# Reviewing a minibinder against a DUF721 domain

The target is a DUF721 domain-containing protein from Flavobacteriales, and the sequence used may be just one domain of it.

Target sequence: MRSQEKSIGEILKLMTREYGMELKLLQAQAIDAWYSEVPPVFKEHISEVFMLERKLIVRLDDDVLRHELHYHRSTLVERINGHLDRPLVQEIILK

Starting binder, 82 residues: MLEEVKREALEKIEELMREFGDKPDAIAILEEARRKVLNNPEEASKLVIALGELAWKYGKGFAELFYLIKKFVREVRREAAQ

A model of the two together, with the target as the first chain:
């Protein structure tokens, strides 16, 4: 009987966990989409890619490529989000 | 140094134009690259994204040009800073 009744706090905790798992899955999918959207030659210059909330962080070791990619960020955001069931990425930060 | 890199880039562009002359998408980018190297060298960096995409589609020749254009842009910037 008690195992079938949950407090409001327990319900909110379960919902928070489920949201957090969904967010991590979407973040992993966004990173995969990034790699599917950039030419392979760019990968030689990418030292780090990760998500921080809804920001995709990409570290590049090439100043020419980093500068030119800056102007393509909006297009890449659209293409990456197109791989996902719902838009996750709000911006790409190039470092 | 700049003139040597410029020559190497132009030679690679011509080589690829001969090899991929039947590919309109490649020819369009190669013609733009030649124009920028000759007439607007500061803007040649704008081609690196497209050249990366052509390297993906058509192979290593465009990867080589991608790196030559980056080298050329760096030399242009070095000369402008003096």
């Amino acid at each position: 009987m008690r195992s079938q009744e949950k407090s409001i706090g327990e319900i909110l905790k379960l919902m928070t966990r489920e949201y957090g798992m969904e967010l991590k899955l979407l973040q992993a999918q966004a990173i995969d989409a990034w790699y599917s959207e950039v030419p392979p030659v760019f990968k030689e210059h990418i030292s780090e890619v990760f998500m921080l909330e809804r920001k995709l962080i990409v570290r590049l070791d090439d100043d020419v490529l980093r500068h030119e990619l800056h102007y393509h960020r909006s297009t890449l955001v659209e293409r990456i989000n197109g791989h996902l069931d719902r838009p996750l990425v709000q911006e790409i930060i190039l470092k | 140094m700049l003139e040597e890199v410029k020559r190497e880039a132009l030679e690679k562009i011509e080589e690829l134009m001969r090899e991929f002359g039947d590919k309109p998408d490649a020819i369009a980018i190669l013609e733009e690259a030649r124009r920028k190297v000759l007439n607007n060298p500061e803007e040649a960096s704008k081609l690196v994204i497209a050249l990366g995409e052509l390297a993906w589609k058509y192979g290593k020749g465009f990867a080589e040009l991608f790196y030559l254009i980056k080298k050329f842009v760096r030399e242009v910037r070095r000369e402008a800073a003096q």

The site is mostly helical. Target P39, P40, V41, F42, V64, L65 and L69 supply nonpolar surface, while E37, E44, D62, D63 and E68 add negative charge and H45 and H72 add polar rings. The binder meets it with helix 3, which includes S45, I49 and W56, and helix 4, which includes F66, Y67, K70 and R74.

Nothing here comes from experiment: the structures and the effects on binding are all computed. Each round changes the binder and is compared with the parent sequence, meaning the best design so far.

## Round 1: I49Y and G52I

I49Y with G52I is predicted to impair binding severely. In the parent, binder I49 fits against target F42, E68, L69 and H72, while G52 lies close to target P39, V41 and F42. The variant has no reliable pose. Both changes add bulk to helix 3 where it approaches the target, so crowding is a plausible cause.

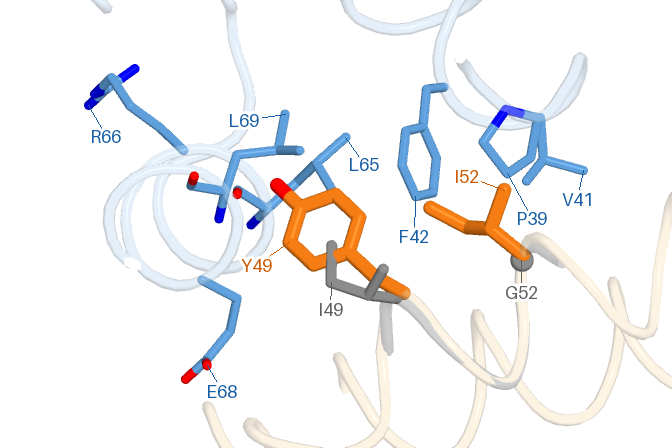
I49Y and G52I overlaid on the parent's pose near target P39, F42 and L69, with old side chains gray, new ones orange and target residues blue. Only one of the repeated predictions is pictured each time, with dashes for its possible hydrogen bonds; some don't hold up in repeat predictions, and the text doesn't count them.

## Round 2: S45T and K70Q

With S45T and K70Q, predicted affinity falls sharply. Binder S45 hydrogen-bonds to target E68, and K70 contacts target V64, hydrogen-bonds to H45 and forms a salt bridge with D62. Threonine keeps the hydroxyl but adds a branch, and glutamine removes the charge. The model cannot place the variant confidently, and either change could be responsible.

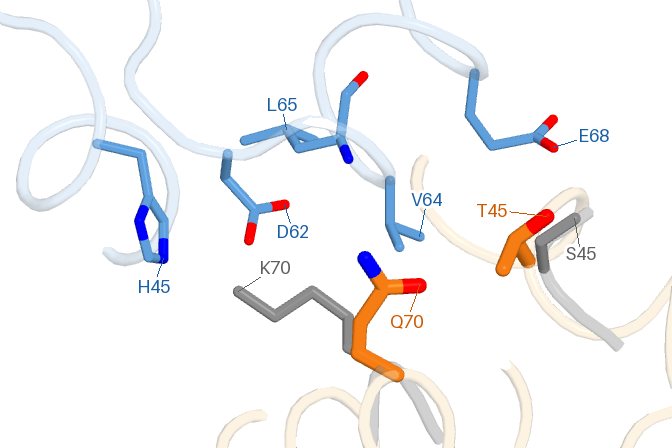
S45T and K70Q superimposed on the parent's pose, with target H45, D62, V64 and E68.

## Round 3: E53L and A55V

E53L and A55V leave the ranking about level, and the parent sequence stays. On helix 3, leucine rests on target P39 as the glutamate does, and valine, like alanine, only grazes target V41. Binder V48 loses its contact with target E68. The extra nonpolar surface finds no new partner, which may explain the flat result.

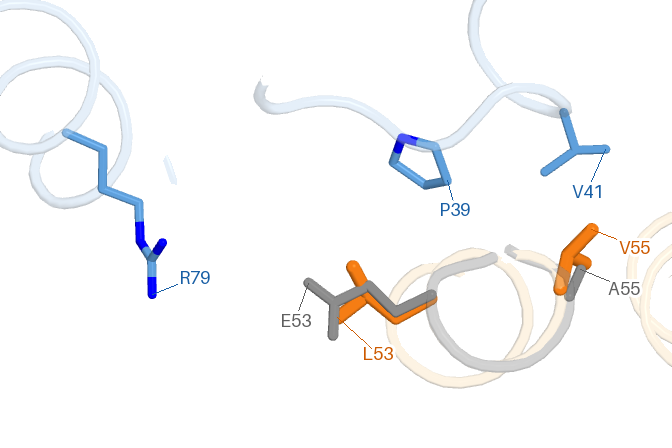
E53L and A55V beside target P39, V41 and R79.

## Round 4: M17I and F66Y

M17I plus F66Y is predicted to improve binding, and the variant becomes the parent sequence. Position 17, on helix 1, has no lasting target contact in either form. On helix 4, tyrosine preserves the ring's packing against target V41 and F42 and adds a hydrogen bond to target H45. That bond is the likelier explanation, although M17I could act through the fold.

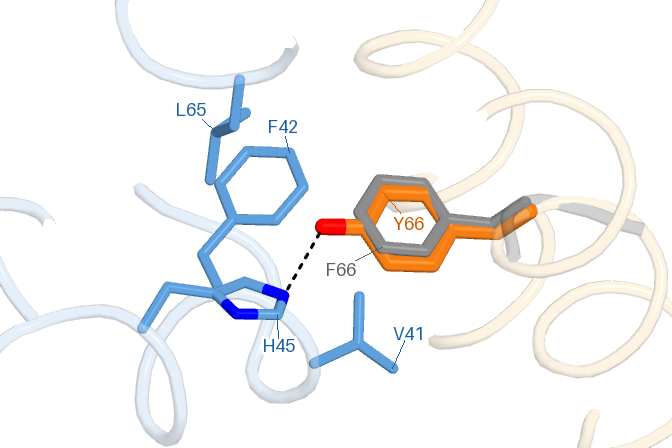
F66Y among target V41, F42, H45 and L65.

## Round 5: Y66D and R77L

Y66D with R77L ranks far worse. Aspartate removes the ring that covers target V41 and F42 and puts a negative charge by that nonpolar patch. Binder R77 only brushes target V64, H67 and E68, though leucine also removes a positive charge near an acidic surface. With no dependable pose to inspect, the lost ring is the main suspect.

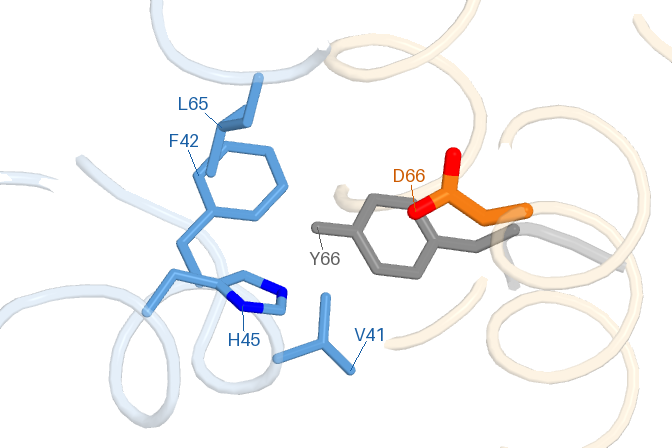
Y66D laid onto the parent's pose, facing target V41, F42 and H45.

## Round 6: I29V and K70L

Predicted affinity rises with I29V and K70L, and both are carried forward. Position 29, on helix 2, makes no persistent target contact before or after. L70 gives up the lysine's bonds to target H45 and D62 but keeps its packing on V64. Binder V73 now meets target V64 too, while R74 stops doing so. Nonpolar cover for this valine may be worth more than the lysine's exposed polar contacts.

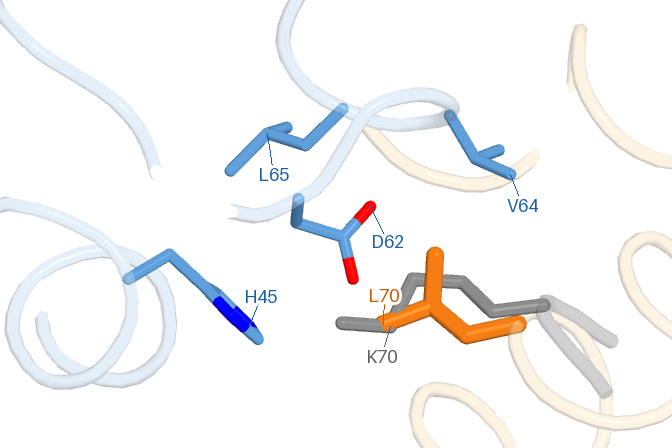
K70L with target H45, D62, V64 and L65.

## Round 7: S45L and Y67N

The S45L and Y67N variant is much less likely to bind, by the model, and its placement is uncertain. In the parent, binder S45 and Y67 each touch and hydrogen-bond to a target glutamate, E68 and E44 respectively. Leucine's side chain cannot donate such a bond, and asparagine may be too short, so both links are at risk.

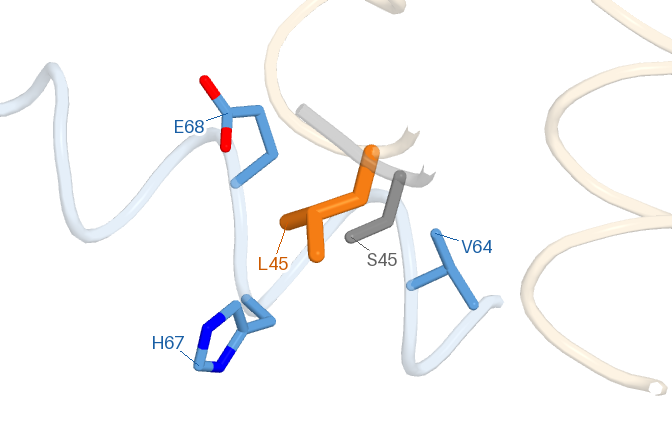
S45L near target V64, H67 and E68.

## Round 8: Y66H and R74Q

Y66H and R74Q together rank far worse, with no trustworthy pose. Histidine offers target V41 and F42 a smaller, more polar ring than tyrosine does. Glutamine cannot reproduce the salt bridge from binder R74 to target D62. The pair probably weakens both packing and charge pairing along helix 4.

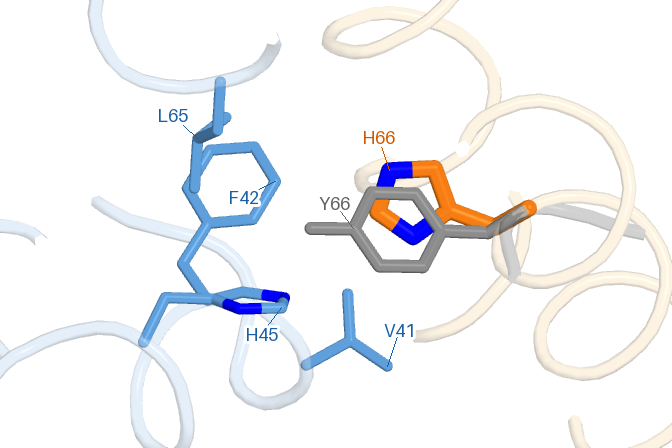
Y66H overlaid on the parent's pose beside target V41, F42 and H45.

## Round 9: E53V and Y66F

E53V with Y66F is predicted to impair binding. Position 53 stays in marginal contact with target P39 and loses a faint one with R79. F66 packs against target V41, F42 and now L65, but cannot hydrogen-bond to H45. Binder Y67 and L70 pick up contact with target H45, and Y67 bonds to the backbone of V41, apparently without compensating. Alongside round 4, this supports a role for the Y66 hydroxyl.

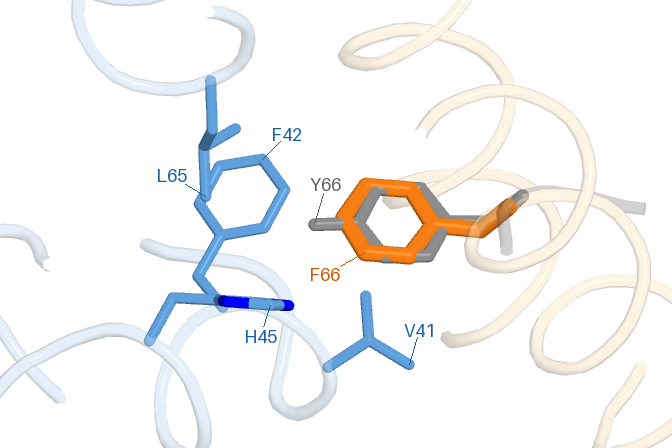
Y66F with target V41, F42, H45 and L65.

## Round 10: S45N and Y67Q

Predicted affinity falls with S45N and Y67Q. Both amides keep the hydrogen bonds, N45 to target E68 and Q67 to target E44, and binder Y66 gains contact with target H45. Q67, however, lacks the tyrosine's packing against E44. Retaining hydrogen bonds may not be enough when a ring's surface is lost, though the larger residue at 45 could also matter.

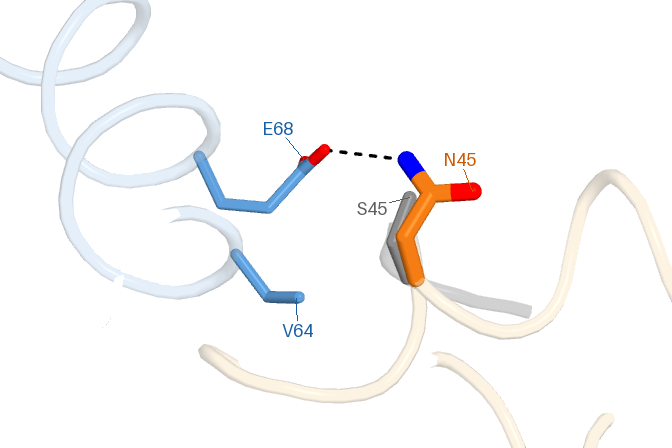
S45N next to target V64 and E68.

## Round 11: A55E and R74Q

A55E paired with R74Q is predicted to impair binding heavily, and the model settles on no clear pose. Glutamate brings a charge to where binder A55 skims target V41, and the bridge from R74 to target D62 is again removed. Both changes make the binder more negative, which probably suits this acidic site poorly.

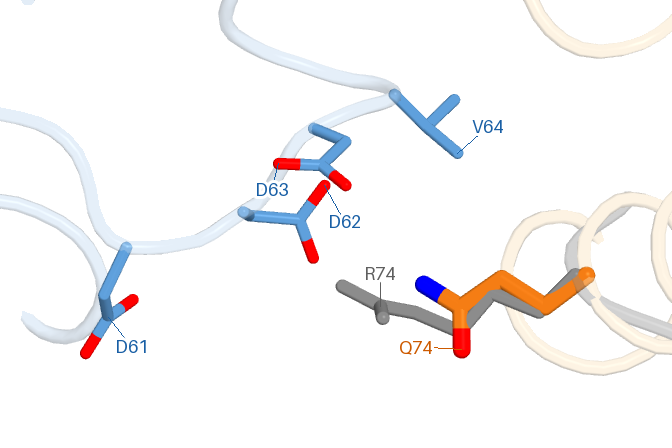
R74Q superimposed on the parent's pose near target D61, D62, D63 and V64.

## Round 12: I49D and V73L

I49D and V73L rank far worse. Aspartate replaces the isoleucine's nonpolar contact with target F42 and L69 by a charge, right beside target E68. V73L is chemically mild, enlarging a side chain that rests on target V64. No convincing pose emerges, but burial and repulsion of the aspartate seem the likelier causes.

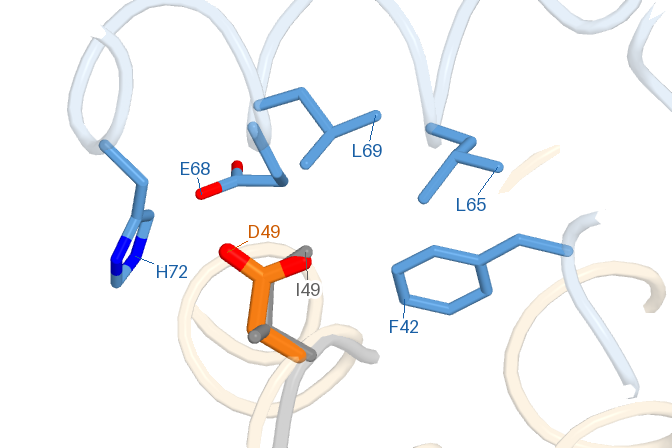
I49D placed on the parent's pose among target F42, E68, L69 and H72.

## Round 13: I49R and Y66S

With I49R and Y66S, the binder is far less likely to bind, by the model, and has no well-defined pose. Arginine could in principle pair with target E68, but it is long and charged for the space by F42 and L69. Serine keeps a hydroxyl without the ring that covers target V41 and F42. Target F42 thus stands to lose both partners.

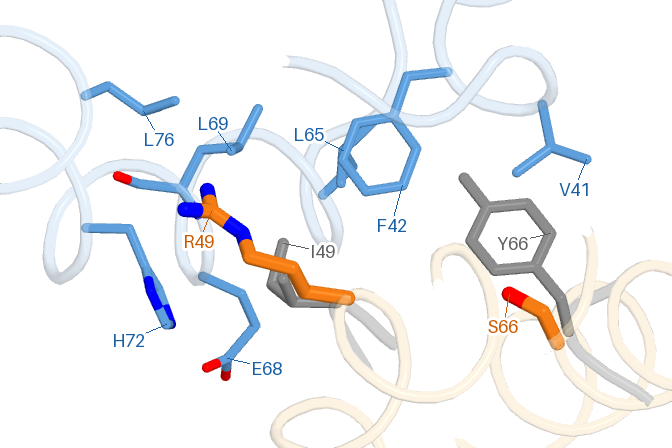
I49R and Y66S overlaid on the parent's pose, with target V41, F42, E68 and L69.

## Round 14: E53D and A55L

Predicted affinity falls steeply with E53D and A55L. D53 remains only just in touch with target P39, while L55 now packs against V41. Other helix 3 contacts rearrange: binder I49 trades target E68 and L69 for P39, and binder K46 packs on E68 in place of S45. The leucine may gain its contact by pushing the helix out of position.

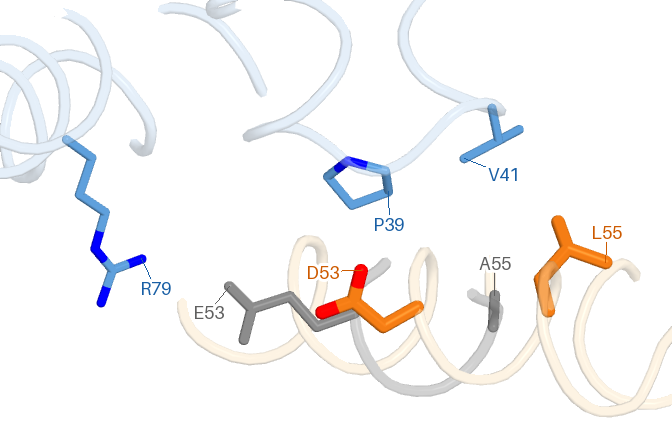
E53D and A55L beside target P39, V41 and R79.

## Round 15: A55I and R77L

A55I with R77L ranks far worse and cannot be placed with confidence. Binder A55 and R77 make only glancing contact, with target V41 and V64 respectively, so lost contacts explain little. Isoleucine may be too large where valine is tolerated, or the arginine's charge may matter at a distance.

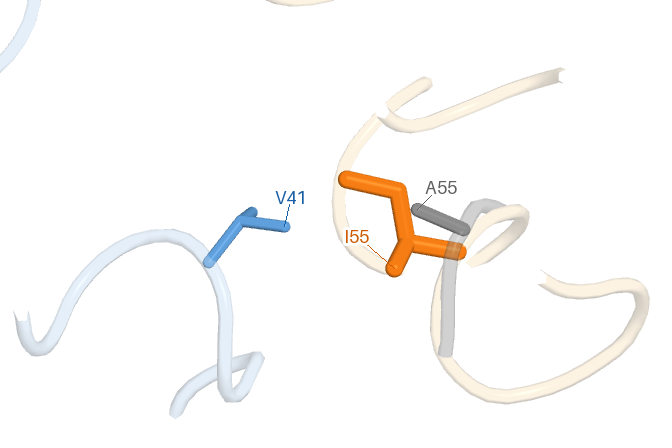
A55I laid onto the parent's pose next to target V41.

## Round 16: I49H and Y66V

I49H and Y66V are predicted to impair binding greatly, leaving the pose unresolved. Histidine puts a flat, polar ring where the parent's isoleucine meets target F42 and L69. Valine is nonpolar, but it has less reach than tyrosine across target V41 and F42 and cannot bond to H45. Shape probably matters here as well as hydrophobicity.

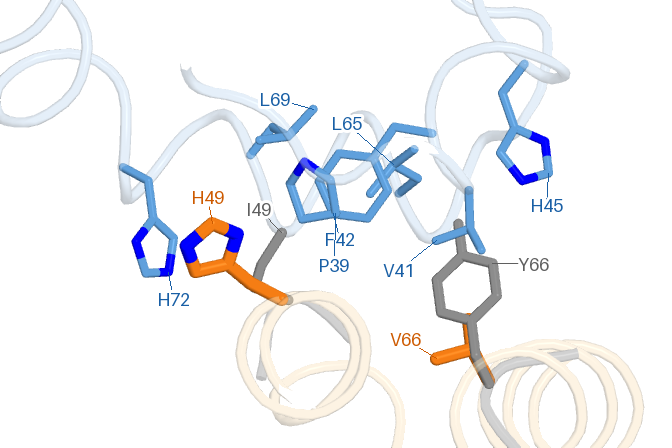
I49H and Y66V superimposed on the parent's pose, with target V41, F42, H45 and L69.

## Round 17: A55L and L70R

The A55L and L70R variant ranks far worse, without a reliable pose. Arginine replaces the leucine lying on target V64 and restores a positive charge near target D62. Lysine is compatible with this position in the starting binder, so charge alone is an unconvincing cause. A55L, shared with round 14, may again crowd target V41.

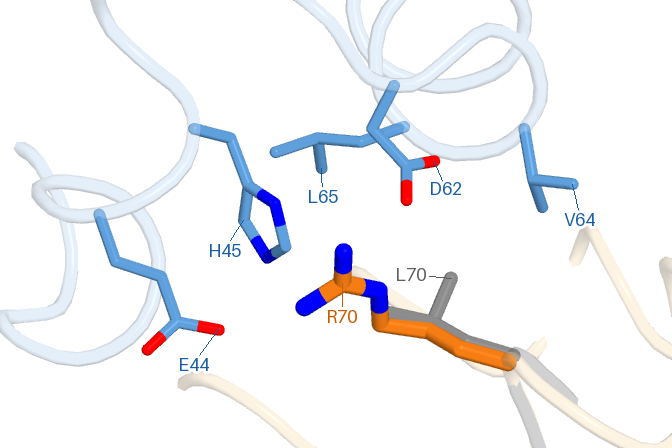
L70R overlaid on the parent's pose near target H45, D62 and V64.

## Round 18: A63K and V73F

A63K with V73F is predicted to improve binding, and both changes are kept. Where binder A63 hardly reaches target V41, lysine packs against it and forms a salt bridge with target E44. F73 maintains the contact with target V64 using a larger side chain. Binder Y66 and Y67 also gain packing on target H45, and Y67 on V41. Helix 4 appears to sit more snugly, though the two changes cannot be credited separately.

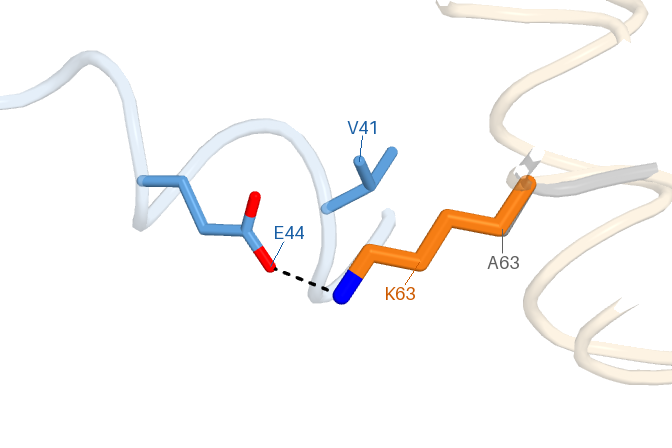
A63K with target V41 and E44.

## The resulting design

The best design is the round 18 variant, carrying M17I, I29V, A63K, F66Y, K70L and V73F. It ranks far better than the starting binder, and its predicted interface is confident.

Final sequence: MLEEVKREALEKIEELIREFGDKPDAIAVLEEARRKVLNNPEEASKLVIALGELAWKYGKGFKELYYLILKFFREVRREAAQ

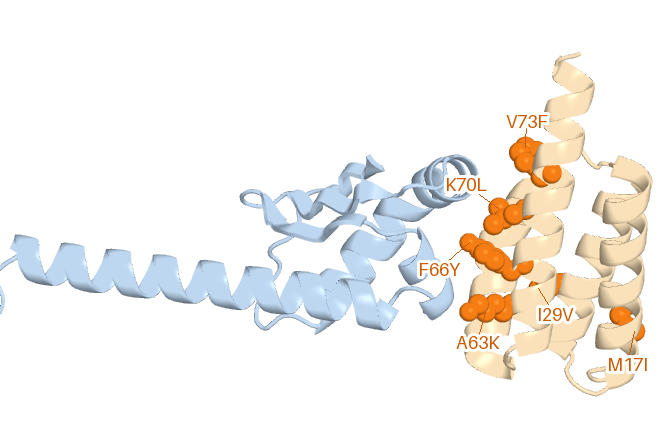
The whole final complex, with the target pale blue, the binder pale orange and side chains that differ from the start as orange spheres.

## What this target wants from a binder

Because every round pairs two changes, preferences at single positions are inferences. On helix 3, the predictions favor a small hydrogen-bond donor at 45 for target E68 and a branched nonpolar residue at 49 against target F42 and L69. Binder V48 touches target E68, and W56 covers target E37 through P40, though neither is varied. Positions 52 and 55 seem best kept small.

On helix 4, the predictions favor tyrosine at 66, with its ring on target V41 and F42 and a hydrogen bond to H45, and tyrosine at 67, bonded to target E44. Nonpolar L70 and F73 cover target V64. Positive side chains meet the surrounding acids: in the final model, binder K63 pairs with target E44, R74 with D62 and D63, and R77 with D63.

The predictions argue against charged or aromatic residues at 49, small or more polar replacements for the ring at 66, side chains larger than valine at 55, and removal of either arginine at 74 or 77.